User: The middle of this target site holds an arginine, a positive charge on a helix, with a histidine one turn before it. The target is a short-chain dehydrogenase, and the binder is a 93-residue minibinder.
Target sequence: MTDHHLPRFTPIDTHDTEHPVFYLDTQAPLSDLASSTAHRFTMVRDLMDSLSTLELKDISDCDLTRITRGVHLLTREGCAVLEVIQWRVA
Starting binder sequence: DSSERFYRRIARMRAILSRLIEKLEESDDEDDDDDRRRLIEALKEFRDAPGDPVDFLRPFDGVVREAVSVRDKDVLRAFFDFARVFLDDLLND

This is the structural model for those sequences.
């Protein structure tokens, strides 16, 4: 099984530091990993729904950038966790 | 059968992506809008990505990353509408 070769803790690139600070526990229970991924993409979906109904011309470019950066971080985390799930069940 | 359902979802998402790309390219009369061009390129990479489950979400992350720098609010509106539809479909299992 190739799963034995995954490091226990793998970095998540959050794009804000030279060296990684956040690490993902690749041996967490699969149900916890799945819940974490689903929660993050649900949050992103809900944010996209809100943004798609707002009057964007009433929101500053700076605030839109701040919000979208938060959405990207959630997406990065969700994808990182999903990738671990795939490796473990492959 | 569950694989067939997954590939039908990918085909539907590719059709939606193609329409978004066409809409953005039709309104492209700005020769210096690098942010728009990079978003279009990321959307094309997503459209052309292989149909494996993990590879399906990796190009979405790239598209969200490129959207961070986009300042055209009509383009952002179109992207937010697309992302909502994409995630609704993904999460309706």
């Amino acid at each position: 099984m190739t799963d034995h070769h995954l490091p226990r803790f793998t970095p998540i690139d959050t794009h804000d530091t030279e060296h990684p600070v956040f690490y993902l526990d690749t041996q967490a229970p699969l149900s916890d990993l799945a819940s974490s991924t689903a929660h993050r993409f649900t949050m992103v979906r809900d944010l996209m729904d809100s943004l798609s109904t707002l009057e964007l011309k009433d929101i500053s470019d700076c605030d839109l950038t701040r919000i979208t950066r938060g959405v990207h971080l959630l997406t990065r985390e969700g994808c990182a966790v999903l990738e671990v799930i795939q490796w473990r069940v492959a | 059968d569950s694989s067939e359902r997954f590939y039908r979802r990918i085909a539907r998402m590719r059709a939606i992506l193609s329409r978004l790309i066409e809409k953005l390219e039709e309104s492209d009369d700005e020769d210096d809008d690098d942010d728009r061009r990079r978003l279009i390129e990321a959307l094309k990479e997503f459209r052309d990505a292989p149909g494996d489950p993990v590879d399906f979400l990796r190009p979405f992350d790239g598209v969200v990353r490129e959207a961070v720098s986009v300042r055209d609010k009509d383009v952002l509106r179109a992207f937010f509408d697309f992302a909502r539809v994409f995630l609704d479909d993904l999460l309706n299992d």
How does the starting binder meet that arginine?

Advisor: The arginine is the target's R76, and the histidine is H72. In the model, the binder's D61, on its third helix, forms a salt bridge with R76 and an H-bond to H72. The binder's fourth helix covers the other side of the site, where its F80 lies against the target's M48, L51, S52 and L56. Structures and binding outcomes alike are predictions, scored on model-generated interfaces; nothing is measured, and real binding is unknown.

User: Take the starting binder as the parent sequence. Is L87→F in the binder likely to hurt the interaction with the target?

Advisor: No, the predicted interaction stays about the same, so the parent sequence is unchanged. L87 sits on helix 4 against the target's V44 and R45. F87 keeps both and adds the target's F41. Elsewhere the binder's R65 comes close to the target's R76, and those like charges may offset the extra contact.

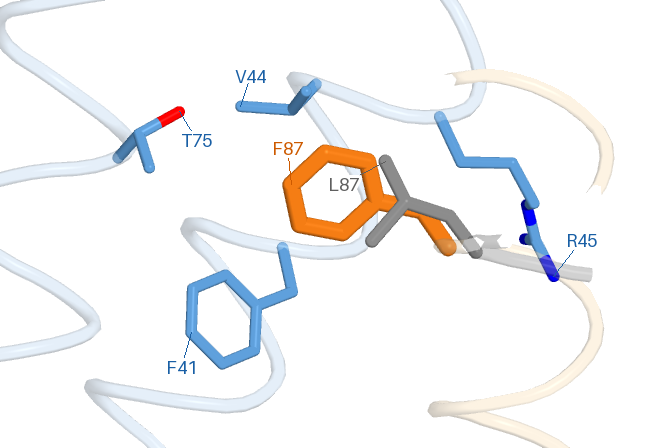
Close-up of L87→F, with the old side chain gray, the new one orange and the target's F41, V44, R45 and T75 blue. Dashes in these pictures mark polar contacts in a single prediction; the text follows the consensus of the predictions, so the two can differ.

User: Can the D61→V, L76→I variant out-bind the parent sequence?

Advisor: No, it is predicted to fall short, and the parent sequence stays. D61 holds the target's H72 and R76 and rests on T75, while L76, on helix 4, only grazes the target's L56 and L64. In the mutant, neither new side chain gets a reliable placement. Valine has no charge to pair with R76, which is a likely reason, though the two mutations are not separated.

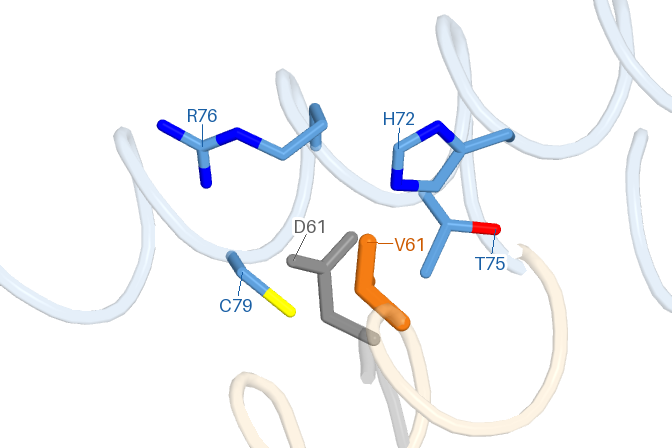
Close-up of D61→V, laid onto the earlier design's pose, with the target's H72, T75, R76 and C79.

User: For binding to the target, is the V68→R variant an upgrade or a downgrade?

Advisor: A predicted upgrade, so R68 joins the parent sequence. V68, near the end of helix 3, lies against the target's T68 and R69. R68 keeps both neighbors and adds H72, with an H-bond. A polar side chain probably suits this polar patch better than valine does.

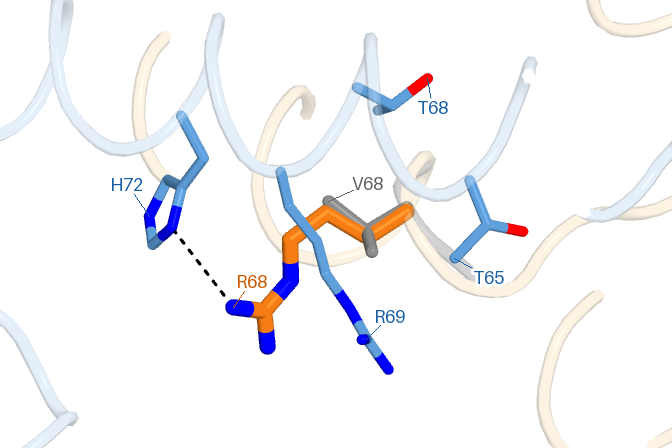
Close-up of V68→R, with the target's T65, T68, R69 and H72.

User: Is the binding of the binder to the target lower or higher after R58→Q?

Advisor: Higher, by prediction, and Q58 is carried forward. R58, on helix 3, forms a salt bridge with the target's E83. Q58 gives that up and rests on the target's C79 instead. Other contacts shift both ways: the binder's L76 settles against L64 and its R77 against L56, while V54 loosens from L82 and Q86 and R68 loses its H-bond to H72. The contacts don't clearly explain the gain.

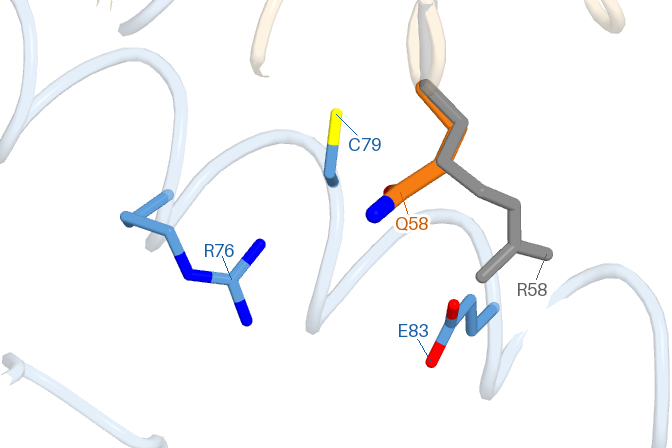
Close-up of R58→Q, with the target's R76, C79 and E83.

User: Would V54→L, L57→A and K73→R together hurt the interaction?

Advisor: No, the predicted interaction is about the same, and the parent sequence stays. On helix 3, L54 lies against the target's Q86 and makes an H-bond to it through its own backbone, while A57 swaps the target's F41 and L82 for C79. On helix 4, R73 keeps all of K73's contacts: H-bonds to the backbone of L56 and I59, packing on L56 and L64, and a salt bridge with the target's D61. The shared positive charge probably explains that. The binder's D61, however, loses T75 and its H-bond to the backbone of R76.

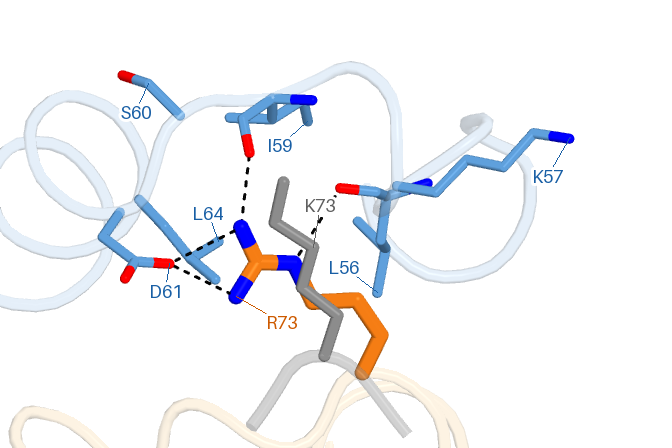
Close-up of K73→R, with the target's L56, K57, I59, S60, D61 and L64.

User: Can the R77→K, D88→T variant out-bind the parent sequence?

Advisor: No, the prediction is a tie, and neither mutation is kept. R77, on helix 4, H-bonds to the backbone of the target's L51, S52 and L54 and lies against S52 and L56. K77 keeps the packing but only the L54 H-bond. Further along, D88 forms a salt bridge with the target's R45, which the uncharged T88 merely brushes. New contacts from the binder's F60 to V44 and R68 to H72 may make up the difference.

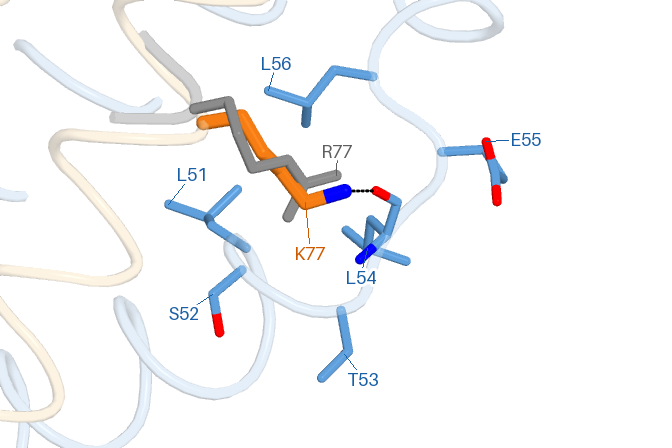
Close-up of R77→K, with the target's L51, S52, T53, L54, E55 and L56.

User: For binding to the target, is V54→L on its own an upgrade or a downgrade?

Advisor: A large downgrade, by prediction, so V54 stays. That is surprising, because L54 rests more firmly on the target's L82 and Q86 than V54 does. The binder's D61 loses T75 and the backbone of R76, but it does so in the tied V54→L, L57→A, K73→R mutant too. The contacts leave this result unexplained.

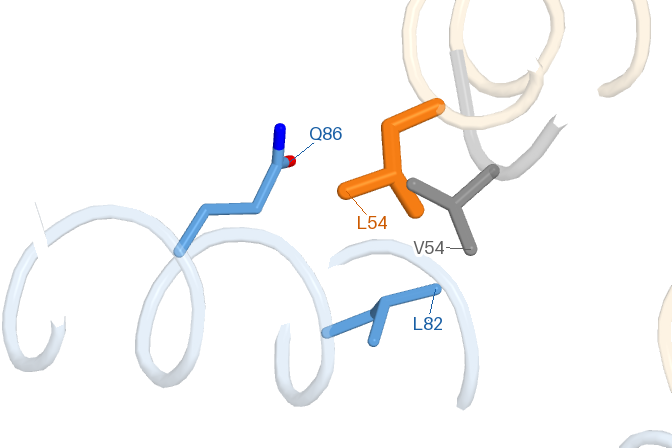
Close-up of V54→L, with the target's L82 and Q86.

User: Is binding lower or higher after R84→M?

Advisor: Much lower, by prediction, and R84 stays. R84, on helix 4, lies against the target's M48 and D49; M84 keeps only D49. Losing a positive charge beside an acidic residue is the likely cause. The binder's L57 also trades F41 for C79, and its D61 loses T75.

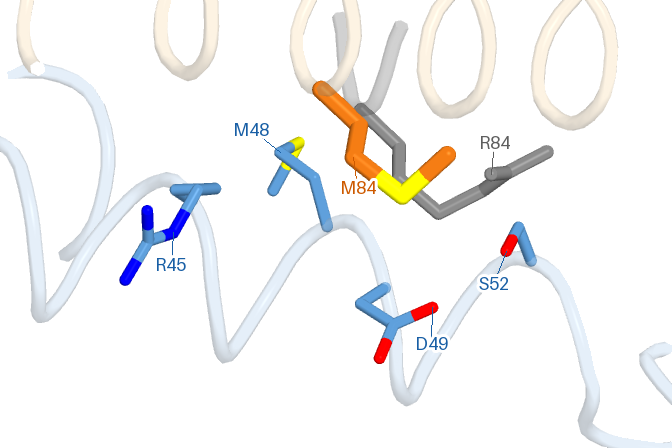
Close-up of R84→M, with the target's R45, M48, D49 and S52.

User: Is the pair R68→I, R84→V likely to hurt the interaction?

Advisor: Yes, the predicted harm is large, and the parent sequence stays. R68 lies against the target's T68, R69 and H72, and R84 against M48 and D49. Neither I68 nor V84 can be placed with confidence. Both mutations replace a charged side chain with a greasy one in polar surroundings, which probably matters, but the pair doesn't show how much each contributes.

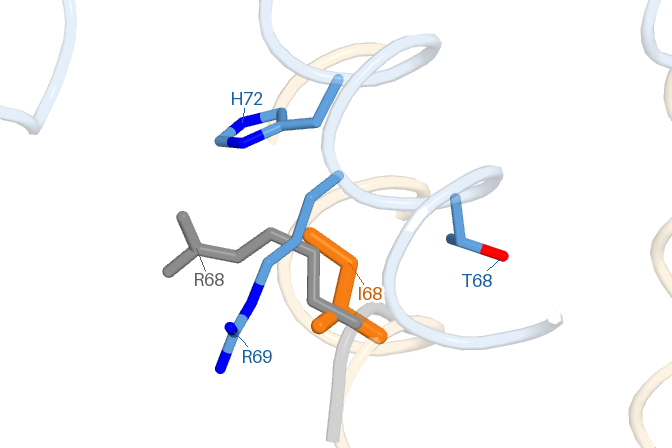
Close-up of R68→I, with the target's T68, R69 and H72.

User: Can the R77→L variant out-bind the parent sequence?

Advisor: No, it is predicted to fall short, and R77 stays. L77 still touches the target's L56 but loses S52 and every H-bond to the backbone of L51, S52 and L54. Leucine's side chain cannot form H-bonds, a likely reason for the drop. The binder's K73 also loses its salt bridge with the target's D61.

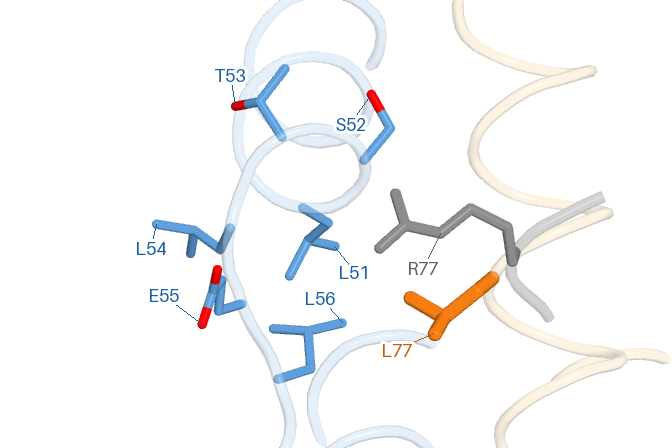
Close-up of R77→L, with the target's L51, S52, T53, L54, E55 and L56.

User: For binding, is the R68→I, D72→N variant an upgrade or a downgrade?

Advisor: A large downgrade, by prediction, and neither mutation is kept. D72 sits in the loop between helices 3 and 4 and has no steady contact with the target, whereas R68 lies against the target's T68, R69 and H72. In the mutant, neither I68 nor N72 is placed reliably. Isoleucine probably suits that polar patch poorly, but D72→N may share the blame.

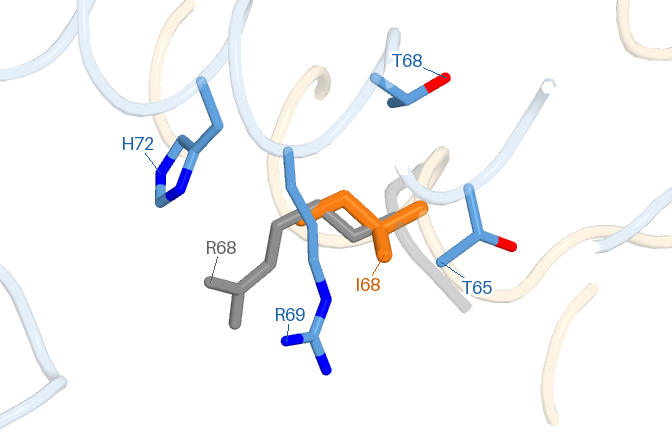
Close-up of R68→I, with the target's T65, T68, R69 and H72.

User: Is binding lower or higher after R77→I?

Advisor: Much lower, by prediction, and R77 stays. I77 still rests on the target's S52 and L56, but the H-bonds to the backbone of L51, S52 and L54 are gone. As with leucine, a side chain unable to H-bond is the likely problem. The binder's D61 also loses T75 and the backbone of R76, despite small gains by V54 at Q86, R68 at H72 and L90 at F41.

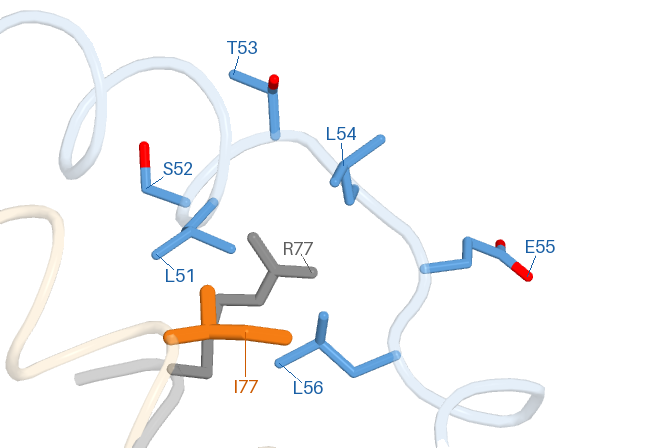
Close-up of R77→I, with the target's L51, S52, T53, L54, E55 and L56.

User: Is R84→V, on its own, likely to hurt the interaction?

Advisor: Yes, it is predicted to hurt it, so R84 stays. V84 still lies against the target's M48 and D49, and the binder's V54 even settles more firmly on L82 and Q86. What disappears is the positive charge next to D49, which probably accounts for the loss.

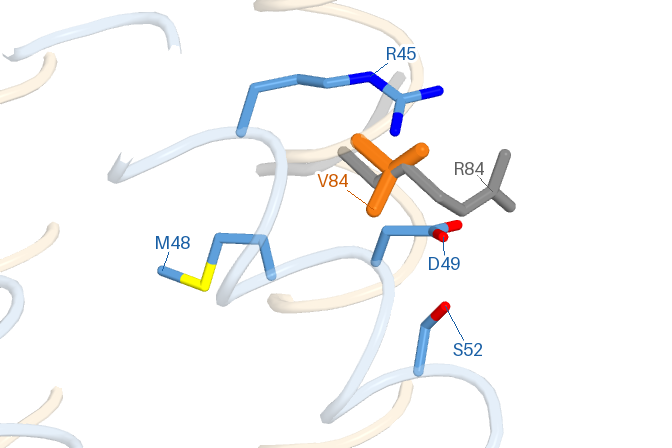
Close-up of R84→V, with the target's R45, M48, D49 and S52.

User: Can the R71→K, D81→E, D88→W variant out-bind the parent sequence?

Advisor: Yes, by prediction, and all three mutations are carried forward. K71, in the loop, grazes the target's D61 just as R71 does. On helix 4, E81 only brushes the target's S52, where D81 has an H-bond. W88 gives up D88's salt bridge with the target's R45 but still lies against it. A broad aromatic ring can sit well on an arginine, so W88 may help, though the mutant doesn't isolate it. The binder's F60 also reaches V44, and R68 regains its H-bond to H72.

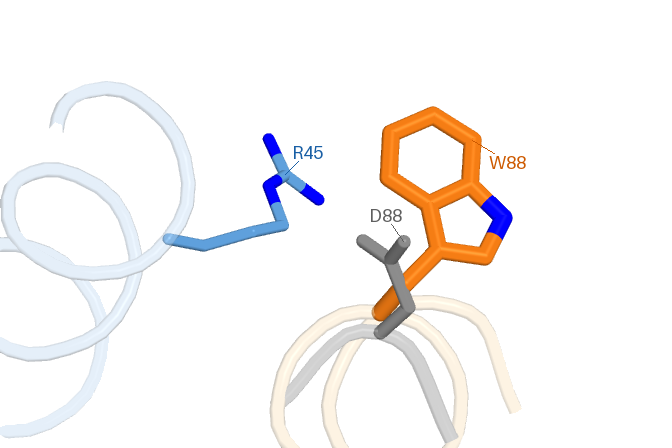
Close-up of D88→W, with the target's R45.

User: For binding to the target, is V64→P an upgrade or a downgrade?

Advisor: A large downgrade, by prediction, and V64 stays. V64 sits within helix 3, against the target's V71 and H72. P64 gets no reliable placement. Proline tends to disrupt a helix, so the damage probably reaches beyond this one side chain.

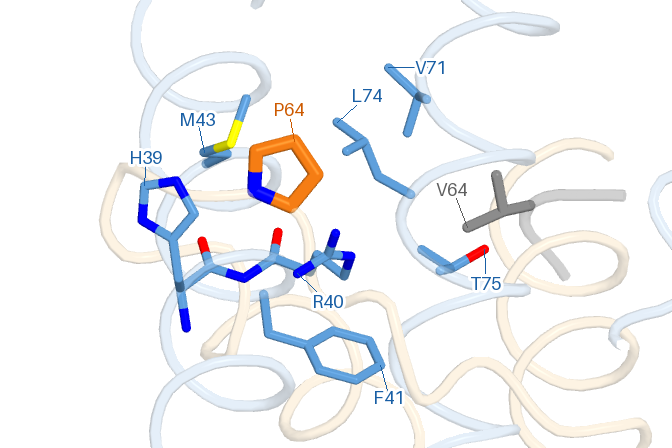
Close-up of V64→P, laid onto the earlier design's pose, with the target's H39, R40, F41, M43, V71, L74 and T75.

User: Is binding lower or higher after E30→G, R77→K and W88→T together?

Advisor: Much lower, by prediction, and the parent sequence stays. Position 30, in a loop, has no steady contact with the target before or after. R77 only grazes L56 in this parent sequence, and K77 improves on that, lying against S52 and L56 with an H-bond to the backbone of L54. T88, however, just brushes the target's R45, where W88 rests. Losing that aromatic contact may contribute, but the mutations are not separated. The binder's F60 also loses V44, and its D61 loses H-bonds to T75 and the backbone of R76.

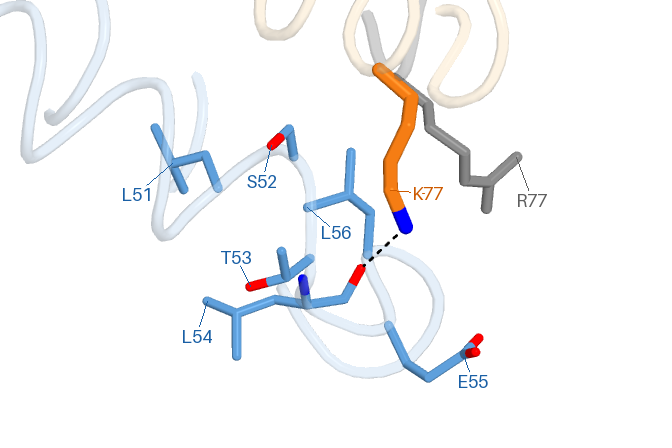
Close-up of R77→K, with the target's L51, S52, T53, L54, E55 and L56.

User: Is the pair K71→R, R77→K likely to hurt the interaction?

Advisor: Yes, it is predicted to hurt it, and neither mutation is kept. R71 grazes the target's D61 as K71 does. K77 lies against S52 and L56 and H-bonds to the backbone of S52 and L54. The binder's V54 gains L82, and its E81 gains S52. The contacts look richer, so they don't explain the lower ranking.

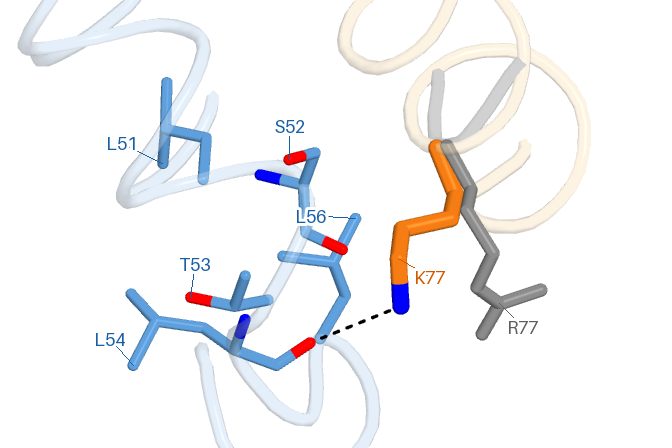
Close-up of R77→K, with the target's L51, S52, T53, L54 and L56.

User: Can the A67→L, R77→K variant out-bind the parent sequence?

Advisor: Yes, by prediction, and both mutations are carried forward. L67, on helix 3, only grazes the target's T68, as A67 does. K77 again rests on S52 and L56 and H-bonds to the backbone of S52 and L54. Lysine's polar, charged end probably suits that exposed backbone, but K77 makes the same contacts in the weaker K71→R, R77→K mutant, so the credit stays open. The binder's E81 gains S52, while L76 loses L64.

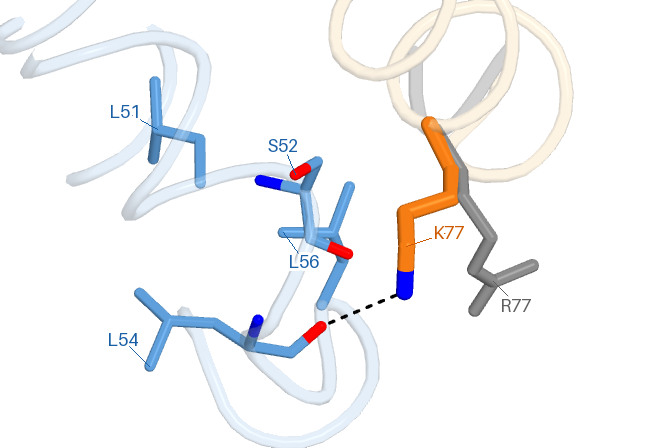
Close-up of R77→K, with the target's L51, S52, L54 and L56.

User: For binding, is R84→V in this newer parent sequence an upgrade or a downgrade?

Advisor: A large downgrade, by prediction, so R84 stays. Here R84 lies against the target's M48 and D49 and also forms a salt bridge with D49. V84 has no reliable placement, and valine has no charge to replace that salt bridge, the likely reason for the loss.

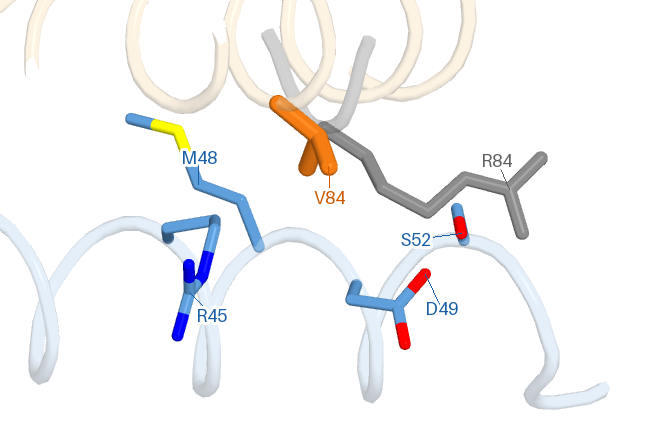
Close-up of R84→V, with the target's R45, M48, D49 and S52.

User: Which design ends up best, and how does it compare with the starting binder?

Advisor: The best is the parent sequence that carries R58→Q, A67→L, V68→R, R71→K, R77→K, D81→E and D88→W. It is predicted to bind far better than the starting binder, and its modelled interface is confident.
Final binder sequence: DSSERFYRRIARMRAILSRLIEKLEESDDEDDDDDRRRLIEALKEFRDAPGDPVDFLQPFDGVVRELRSVKDKDVLKAFFEFARVFLWDLLND

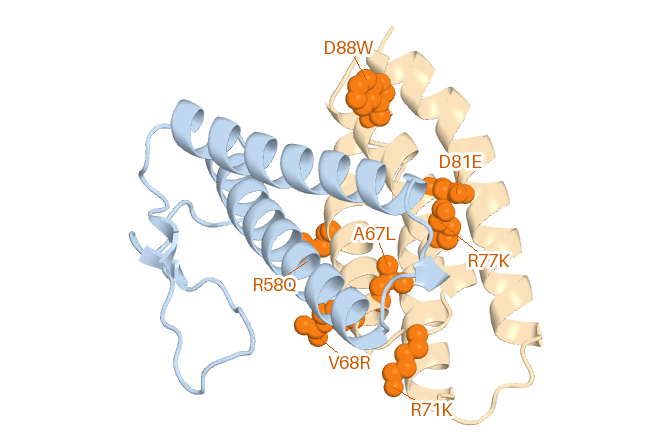
The whole final complex, with the target pale blue, the binder pale orange and the side chains that differ from the start shown as orange spheres.

User: What does this target want from a binder?

Advisor: On helix 3, the predictions favor an acid at binder position 61, facing the target's H72 and R76, though its one replacement came with a second mutation. They favor arginine over valine at 68, beside T68, R69 and H72; isoleucine does badly there, but only in combinations. Glutamine beats arginine at 58. Valine is the safer choice at 54, since leucine alone does far worse, though it ties in company. Proline at 64 is one to avoid.

On helix 4, the clearest need is a positive charge at 84, near the target's D49: valine and methionine both lose. Position 77 wants a side chain that can H-bond to the backbone around S52 and L54. Arginine and lysine can, while leucine and isoleucine do worse; lysine's own value depends on its companions. Position 73 wants a positive charge for the target's D61, and arginine keeps lysine's contacts there. Tryptophan at 88, against R45, looks promising but is never tested alone.

Nonpolar side chains fill in the rest: L57 and L91 near the target's F41, F80 and A83 at M48, and L87 at V44, where phenylalanine is predicted to serve equally well. Above all, the predictions warn against judging a mutation by its contacts alone: V54→L gains packing and still ranks far lower.